# Editing a nanobody against a bacterial NusG-like protein

The target is a bacterial NusG-like N-terminal domain-containing protein.

Target sequence: MDKEWFVIRTKSRQENLAKEHYSRQGFSVYLPVIKKTIRHARRVSDTVRPFFPGYLFLYLAPNERDWTAISSTIGSIGPVHFGDNYPSVPSSIISNLKTLEDDKGHIANLIEYSRLQKGDKIRIMHGELEGLDGIYVELRGEDRAMILLDFLQRRVTATVPLTAIEAG

Starting nanobody, numbered sequentially along the chain: QVQLQESGGGLVQPGGSLRLSCAASGSNFSLLTMGWYRQAPGKQREQVATINILGREFYADSVKGRFTISRDNAKNTVYLQMNSLKPEDTAVYYCNANRFFWAPFGDESWGQGTQVTVSS

Backbone model:
């Protein structure tokens, strides 16, 4: 039976824990992660976070594995399923994810902006408008976002660098 | 929903060249990972080349050095320049566009395909 990719739901903030335990069981595990820049108390640091919070992927032959053991793994809620079936993930999706990774296996933070849709909630993470919440409207040019925010009890439009916002 | 339209396929002799184009509409093109896949009769569809939103390119081993993927964000178009064509390159070539969201699945769109035939 050919191996396929399957989606595993993990417990909140336990994606790495689940990956670790799946790896110990001999599973081929893919947990895509994204580099995030965090500004706190005038410090700038990079962190690595799951690209899909609460999810990871397993590469396995579906007829050769005990699905109960998959569901009972520490950190895991279990495989995503529809009825009695565990849908596989197209290999093109996994291949495209891997093309986004740098030489350390991390997806660049700029990729996060490819996930924004009109109406998404955002927070301004630095700059003159730091700390304000807004609504993403559209991309302006290649590196800026037009957003709607409430300022002094008025709804206003602002254009800020993409790197200054985080999806909420 | 992204709509994709391929063009540029045809009949070519071994050693020849073709340039495929794929025009995208219905989404911001600069946010799409674009790719070319191909499917020969009786075989599974396989990745040929991919160019992501950062401009990084990937090629299948079978086409490295002969094919070049490129994108023109101003024209919402991705290209596949195919040189030194071999009969083994005969297939329907499909354009692919992908964008990721919160869930592990993103939107994935395929074109209708364009036939490339390499024969003497």
């Amino acid at each position: 039976m050919d191996k396929e990719w399957f989606v595993i739901r993990t417990k909140s903030r336990q994606e790495n824990l689940a990956k670790e335990h799946y790896s110990r069981q001999g599973f081929s595990v893919y947990l895509p992660v994204i580099k995030k820049t965090i500004r706190h108390a005038r410090r700038v640091s990079d962190t690595v976070r799951p690209f899909f919070p609460g999810y990871l992927f397993l590469y396995l032959a579906p007829n050769e594995r005990d699905w109960t053991a998959i569901s009972s793994t520490i950190g895991s809620i279990g495989p995503v399923h529809f009825g009695d079936n565990y849908p596989s993930v197209p290999s093109s999706i996994i291949s495209n994810l891997k093309t986004l990774e740098d030489d350390k296996g991390h997806i660049a933070n700029l990729i996060e902006y490819s996930r924004l849709q009109k109406g998404d909630k955002i927070r301004i993470m630095h700059g003159e408008l730091e700390g304000l919440d807004g609504i993403y409207v559209e991309l302006r040019g290649e590196d800026r976002a037009m957003i709607l925010l409430d300022f002094l009890q008025r709804r206003v439009t602002a254009t800020v660098p993409l790197t200054a916002i985080e999806a909420g | 929903q992204v709509q994709l339209q391929e063009s540029g396929g045809g009949l070519v002799q071994p050693g020849g060249s073709l340039r495929l184009s794929c025009a995208a509409s219905g989404s911001n093109f600069s946010l799409l990972t674009m790719g070319w896949y191909r499917q020969a009769p009786g075989k599974q569809r396989e990745q040929v080349a991919t160019i992501n939103i950062l401009g990084r390119e990937f090629y299948a081993d079978s086409v490295k050095g002969r094919f070049t993927i490129s994108r023109d964000n101003a024209k919402n178009t991705v290209y596949l320049q195919m040189n030194s064509l071999k009969p083994e390159d005969t297939a329907v070539y499909y354009c692919n566009a992908n964008r990721f969201f919160w869930a592990p699945f993103g939107d994935e769109s395929w074109g209708q395909g364009t036939q490339v035939t390499v024969s003497s």

All structures and effects on binding described here are computed predictions, and none has been measured.

## Threonine 50 to glutamine, asparagine 98 to glutamine, glutamate 108 to aspartate

Predicted affinity holds level for this mutant, so the starting design remains the parent sequence. The shorter Asp108 gives up glutamate's hydrogen bond to target Ser92 and only grazes target Ile93. Meanwhile, binder Gln98 and Tyr37 gain hydrogen bonds to that serine, and Gln50 settles against target Asn96. Gains and losses may cancel.

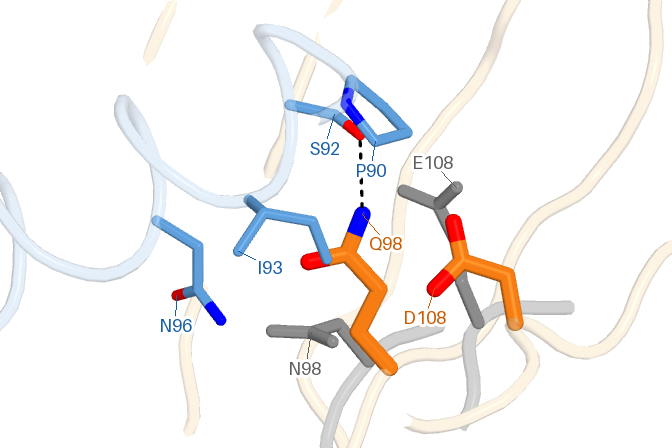
Asparagine 98 to glutamine and glutamate 108 to aspartate near target Ser92, Ile93 and Asn96, with old side chains gray, new ones orange and target residues blue. Throughout, dashed lines are the polar contacts of just the one model drawn; the text follows the consensus of the predictions, so the two can differ.

## Phenylalanine 100 to leucine

Leucine at this CDR3 position leaves predicted affinity about the same and is not kept. The phenylalanine lies against target Ile93, Asn96, Leu97 and Leu100, while leucine touches Phe51 and Leu97. New packing by binder Phe105 on target Pro87 and binder Glu108 on target Pro90 may compensate for the smaller side chain.

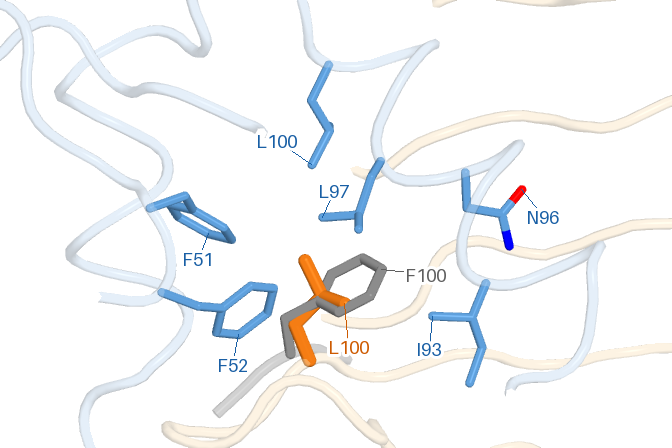
Phenylalanine 100 to leucine among target Phe51, Ile93, Asn96, Leu97 and Leu100.

## Glutamate 108 to threonine

With threonine here, predicted affinity falls, and the edit is dropped. The parent's Glu108 hydrogen-bonds to target Ser92 and rests on target Ile93. The mutant has no reliable pose, but threonine may be too short to do either. The earlier aspartate also loses these contacts, though in a mutant where other residues bond to the serine.

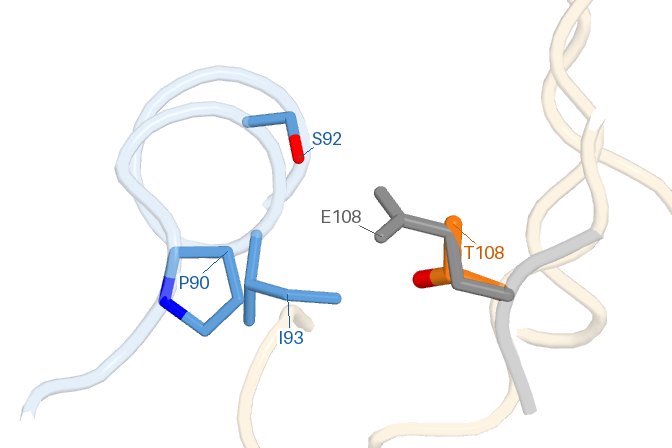
Glutamate 108 to threonine, laid onto the parent's pose near target Pro90, Ser92 and Ile93.

## Threonine 33 to tyrosine

This CDR1 mutant comes out behind in the prediction and is set aside. Binder Thr33 sits against Asn96 on a target helix. No dependable placement emerges with tyrosine, whose large ring may crowd that surface.

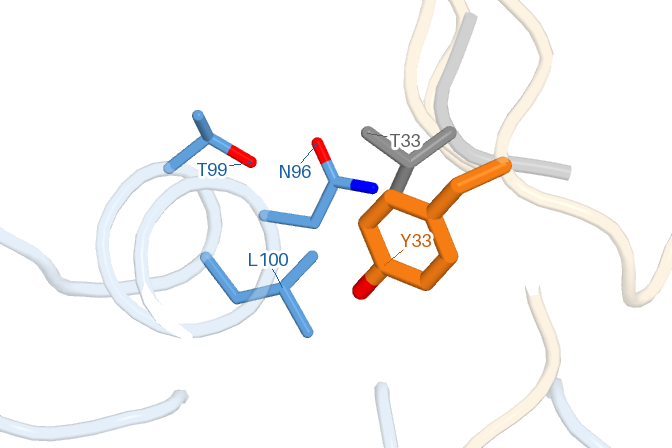
Threonine 33 to tyrosine beside target Asn96, Thr99 and Leu100.

## Tryptophan 102 to phenylalanine

Predicted affinity increases with phenylalanine, and the mutant becomes the parent sequence. The CDR3 tryptophan only brushes target Phe52, Pro53, Arg115 and Ala167. Phenylalanine packs against Arg115 and Ala167, and neighboring binder Phe101 also comes to rest on that arginine. The smaller ring probably seats more easily between the alanine's methyl group and the arginine's long side chain.

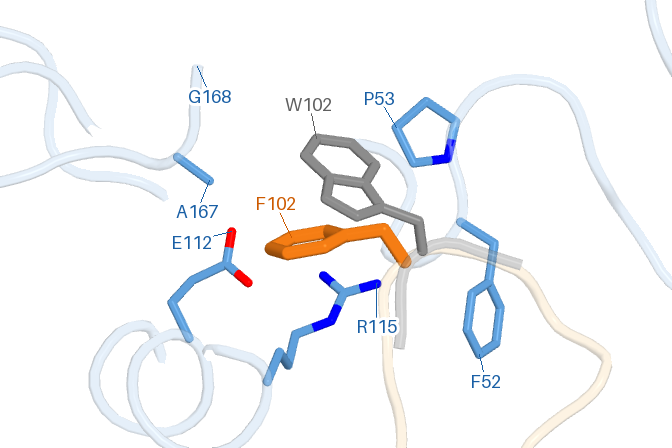
Tryptophan 102 to phenylalanine near target Phe52, Pro53, Arg115 and Ala167.

## Asparagine 52 to arginine, phenylalanine 58 to lysine, phenylalanine 102 to leucine

Together these edits make predicted affinity fall sharply, and none is kept. In the parent's CDR2, Asn52 hydrogen-bonds to the backbone of target Thr99, and Phe58 covers the same threonine. Long, charged replacements could disturb both contacts, while leucine removes the ring beside target Arg115. The pose is uncertain, and no single edit can be blamed.

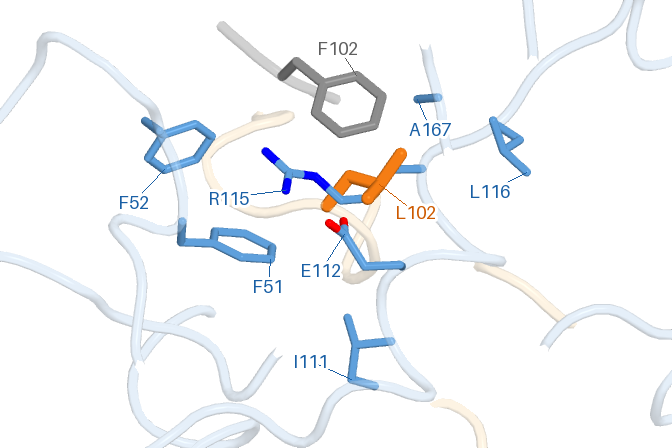
Phenylalanine 102 to leucine, laid onto the parent's pose near target Glu112, Arg115, Leu116 and Ala167.

## Threonine 33 to asparagine, methionine 34 to leucine

The CDR1 pair comes out ahead in the prediction, and both edits enter the parent sequence. The contacts do not explain why. Asn33 only skims target Asn96 and Leu100, and binder position 34 makes no lasting target contact with either side chain. Binder Phe101 even loses its packing on target Arg115, as does binder Pro104 on target Phe57.

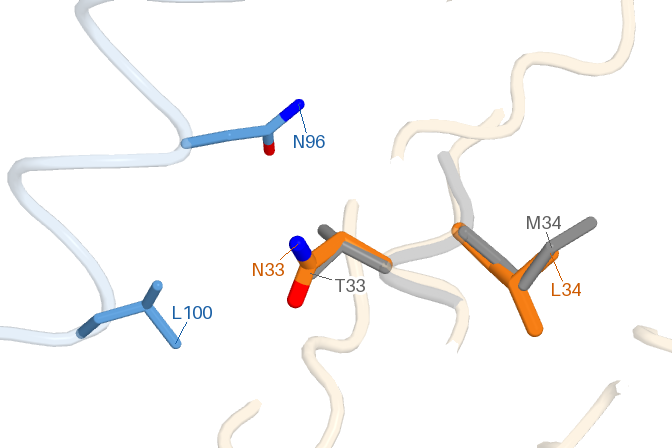
Threonine 33 to asparagine and methionine 34 to leucine, with target Asn96 and Leu100.

## Asparagine 98 to valine

Valine makes predicted affinity rise and is carried forward. It keeps asparagine's packing on target Ile93 and Asn96 but cannot hydrogen-bond to the latter. Binder Asn33 takes up that role, bonding to the side chain and backbone of target Asn96 and also to target Thr99, while binder Asn52 loses a hydrogen bond to that threonine. A plausible reading is that nonpolar valine suits the isoleucine and leaves the polar partner free for Asn33.

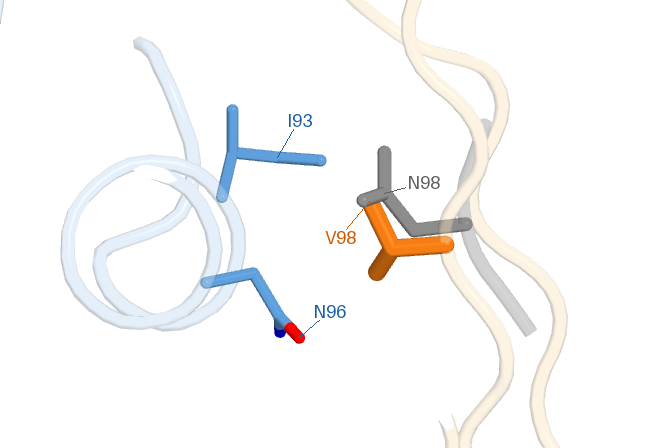
Asparagine 98 to valine beside target Ile93 and Asn96.

## Proline 104 to leucine

Predicted affinity decreases steeply with leucine, so proline stays. Binder Pro104 has no persistent target contact in this parent, and the mutant cannot be placed reliably, so contacts offer no explanation. Proline restricts backbone rotation and may hold CDR3 in a shape its neighbors need.

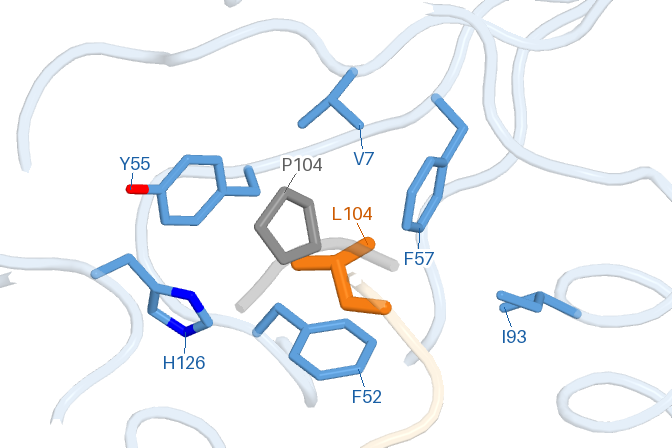
Proline 104 to leucine near target Val7, Phe52, Tyr55 and Phe57.

## Arginine 99 to tyrosine

The tyrosine mutant comes out far behind in the prediction and is discarded. Binder Arg99 hydrogen-bonds to the backbone of target Ser114 and Leu116, where a helix gives way to a loop. Although the mutant's pose is unresolved, tyrosine's lone hydroxyl seems a poor substitute for a charged group that can donate to several carbonyls.

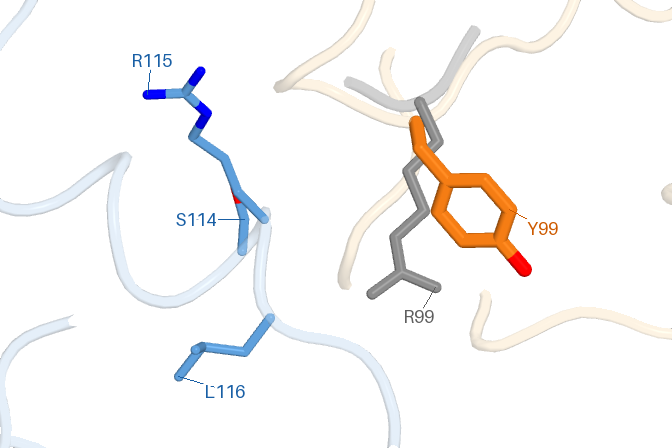
Arginine 99 to tyrosine, laid onto the parent's pose beside target Ser114, Arg115 and Leu116.

## Phenylalanine 102 to histidine

Histidine makes little difference to predicted affinity, and the parent sequence stands. Binder Phe102 now packs against target Glu112, Arg115, Leu116 and Ala167, and histidine keeps all but the leucine. A compact, flat ring appears to serve here even when it is polar.

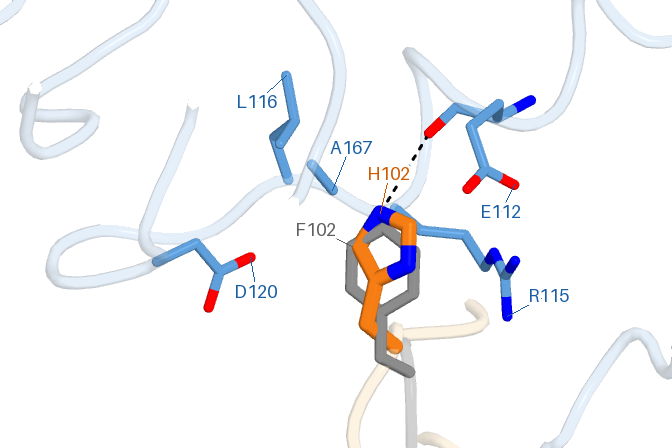
Phenylalanine 102 to histidine among target Glu112, Arg115, Leu116 and Ala167.

## Arginine 99 to proline

With proline, predicted affinity falls a long way, and the parent keeps its arginine. The mutant yields no trustworthy pose. Proline cannot donate hydrogen bonds to the backbone of target Ser114 and Leu116, and it may also bend CDR3. Taken with the tyrosine result, this suggests that arginine's bonds anchor the loop.

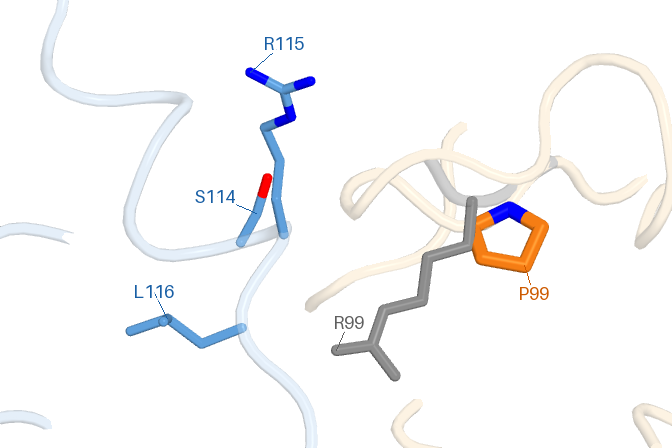
Arginine 99 to proline, laid onto the parent's pose beside target Ser114, Arg115 and Leu116.

## Phenylalanine 101 to leucine, glutamate 108 to histidine

Predicted affinity decreases heavily for this pair, and neither edit is retained. Binder Phe101 packs on target Gln117 and hydrogen-bonds through its own backbone to target Arg115, a bond leucine could in principle keep. Histidine may fail to reproduce glutamate's bond to target Ser92. With no settled pose and both edits made at once, the cause remains open.

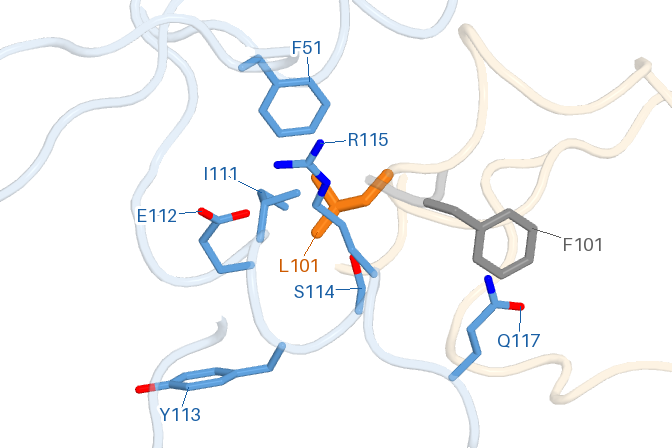
Phenylalanine 101 to leucine, laid onto the parent's pose near target Ser114, Arg115 and Gln117.

## Phenylalanine 102 to tyrosine

Tyrosine draws level in the prediction and is not adopted. It preserves phenylalanine's packing and adds hydrogen bonds to the side chain and backbone of target Glu112. These may merely repay the cost of taking the polar groups out of water.

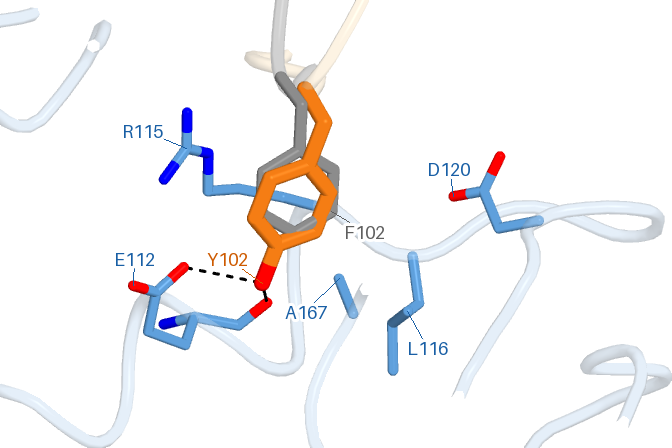
Phenylalanine 102 to tyrosine among target Glu112, Arg115, Leu116 and Ala167.

## Phenylalanine 58 to leucine, phenylalanine 102 to glutamate

This mutant comes out behind in the prediction, leaving the parent sequence unchanged. Leu58 makes only glancing contact with target Thr99, and binder Asn33 loses its hydrogen bond there. Glu102 just grazes target Phe52, Pro53 and Arg115, so the opposite charge of that arginine does not seem to replace ring packing. Either edit could be responsible.

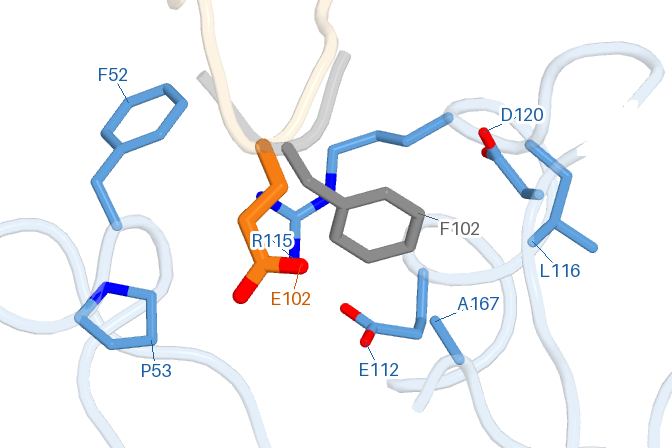
Phenylalanine 102 to glutamate near target Phe52, Pro53, Glu112 and Arg115.

## Leucine 54 to serine, phenylalanine 101 to arginine, glycine 106 to tryptophan

Predicted affinity rises, and all three edits pass into the parent sequence. Where glycine has no steady contact, Trp106 lies against target Phe52, Phe57, Val89 and Ile93, a hydrophobic patch well suited to a broad ring. Arg101 keeps the backbone bond to target Arg115 and the packing on target Gln117, and adds a hydrogen bond to that glutamine.

Binder Phe100 also gains contact with target Phe52, and binder Trp110 with target Ser92. Against this, Ser54 gives up leucine's hold on target Ile111, and binder Phe105 leaves target Val7. The new contacts presumably outweigh the losses, though the edits' shares cannot be separated.

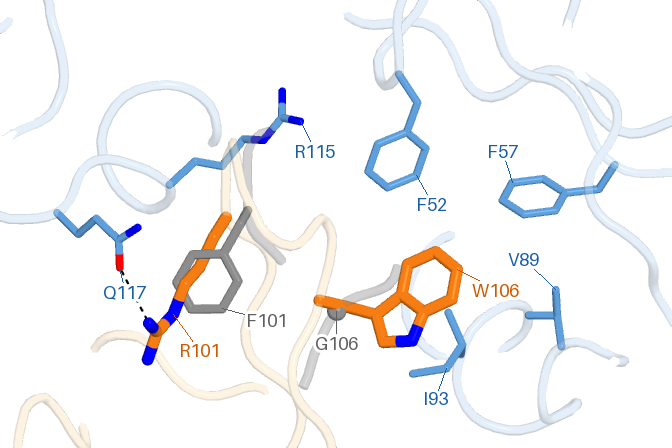
Phenylalanine 101 to arginine and glycine 106 to tryptophan, with target Phe52, Phe57, Val89, Ile93, Arg115 and Gln117.

## Isoleucine 53 to valine

Predicted affinity is essentially unchanged with valine, so isoleucine stays. In CDR2, Ile53 packs on target Ile111, whereas the shorter valine lightly touches target Leu100, Ile111 and Ser114. Close packing here appears to contribute little.

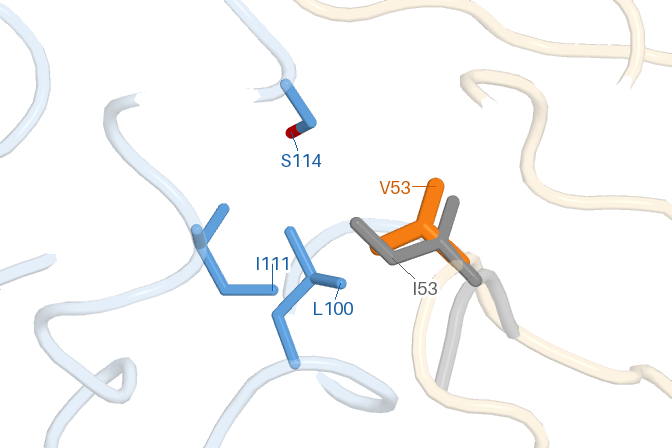
Isoleucine 53 to valine near target Leu100, Ile111 and Ser114.

## The resulting design and what the target favors

The best design comes out far ahead of the start in the prediction, with a confidently modelled interface. It carries Asn33, Leu34, Ser54, Val98, Arg101, Phe102 and Trp106.

Final sequence: QVQLQESGGGLVQPGGSLRLSCAASGSNFSLLNLGWYRQAPGKQREQVATINISGREFYADSVKGRFTISRDNAKNTVYLQMNSLKPEDTAVYYCNAVRFRFAPFWDESWGQGTQVTVSS

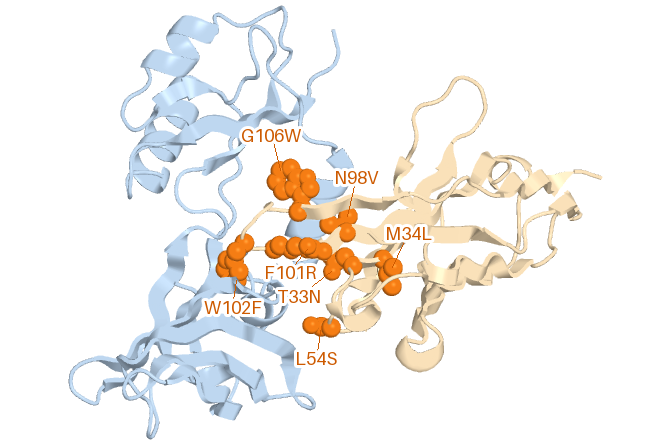
The whole final complex, with the target pale blue, the binder pale orange and side chains that differ from the start as orange spheres.

The predictions favor a CDR3 that combines nonpolar packing with polar anchors. Binder Phe100, Phe105 and Trp106 cover the target surface around Phe52, Tyr55, Phe57, Ile93 and Leu97, with leucine tolerated at position 100. Binder Arg99 and Arg101 secure the target stretch from Ser114 to Gln117. Binder position 102 prefers a single aromatic ring against target Arg115 and Ala167, with phenylalanine, histidine and tyrosine about equal.

Along the target helix bearing Ser92, Asn96 and Thr99, the favored binder has a small nonpolar valine at 98, hydrogen-bonding side chains at Asn33, Asn52 and Glu108, and the ring of Phe58 over the threonine.

The predictions argue against replacing binder Arg99 or Pro104, and against tyrosine at 33, tryptophan at 102 or threonine at 108. Long, charged residues at 52 and 58, leucine at 58, 101 or 102, glutamate at 102 and histidine at 108 also warrant caution, although they appear only in combinations.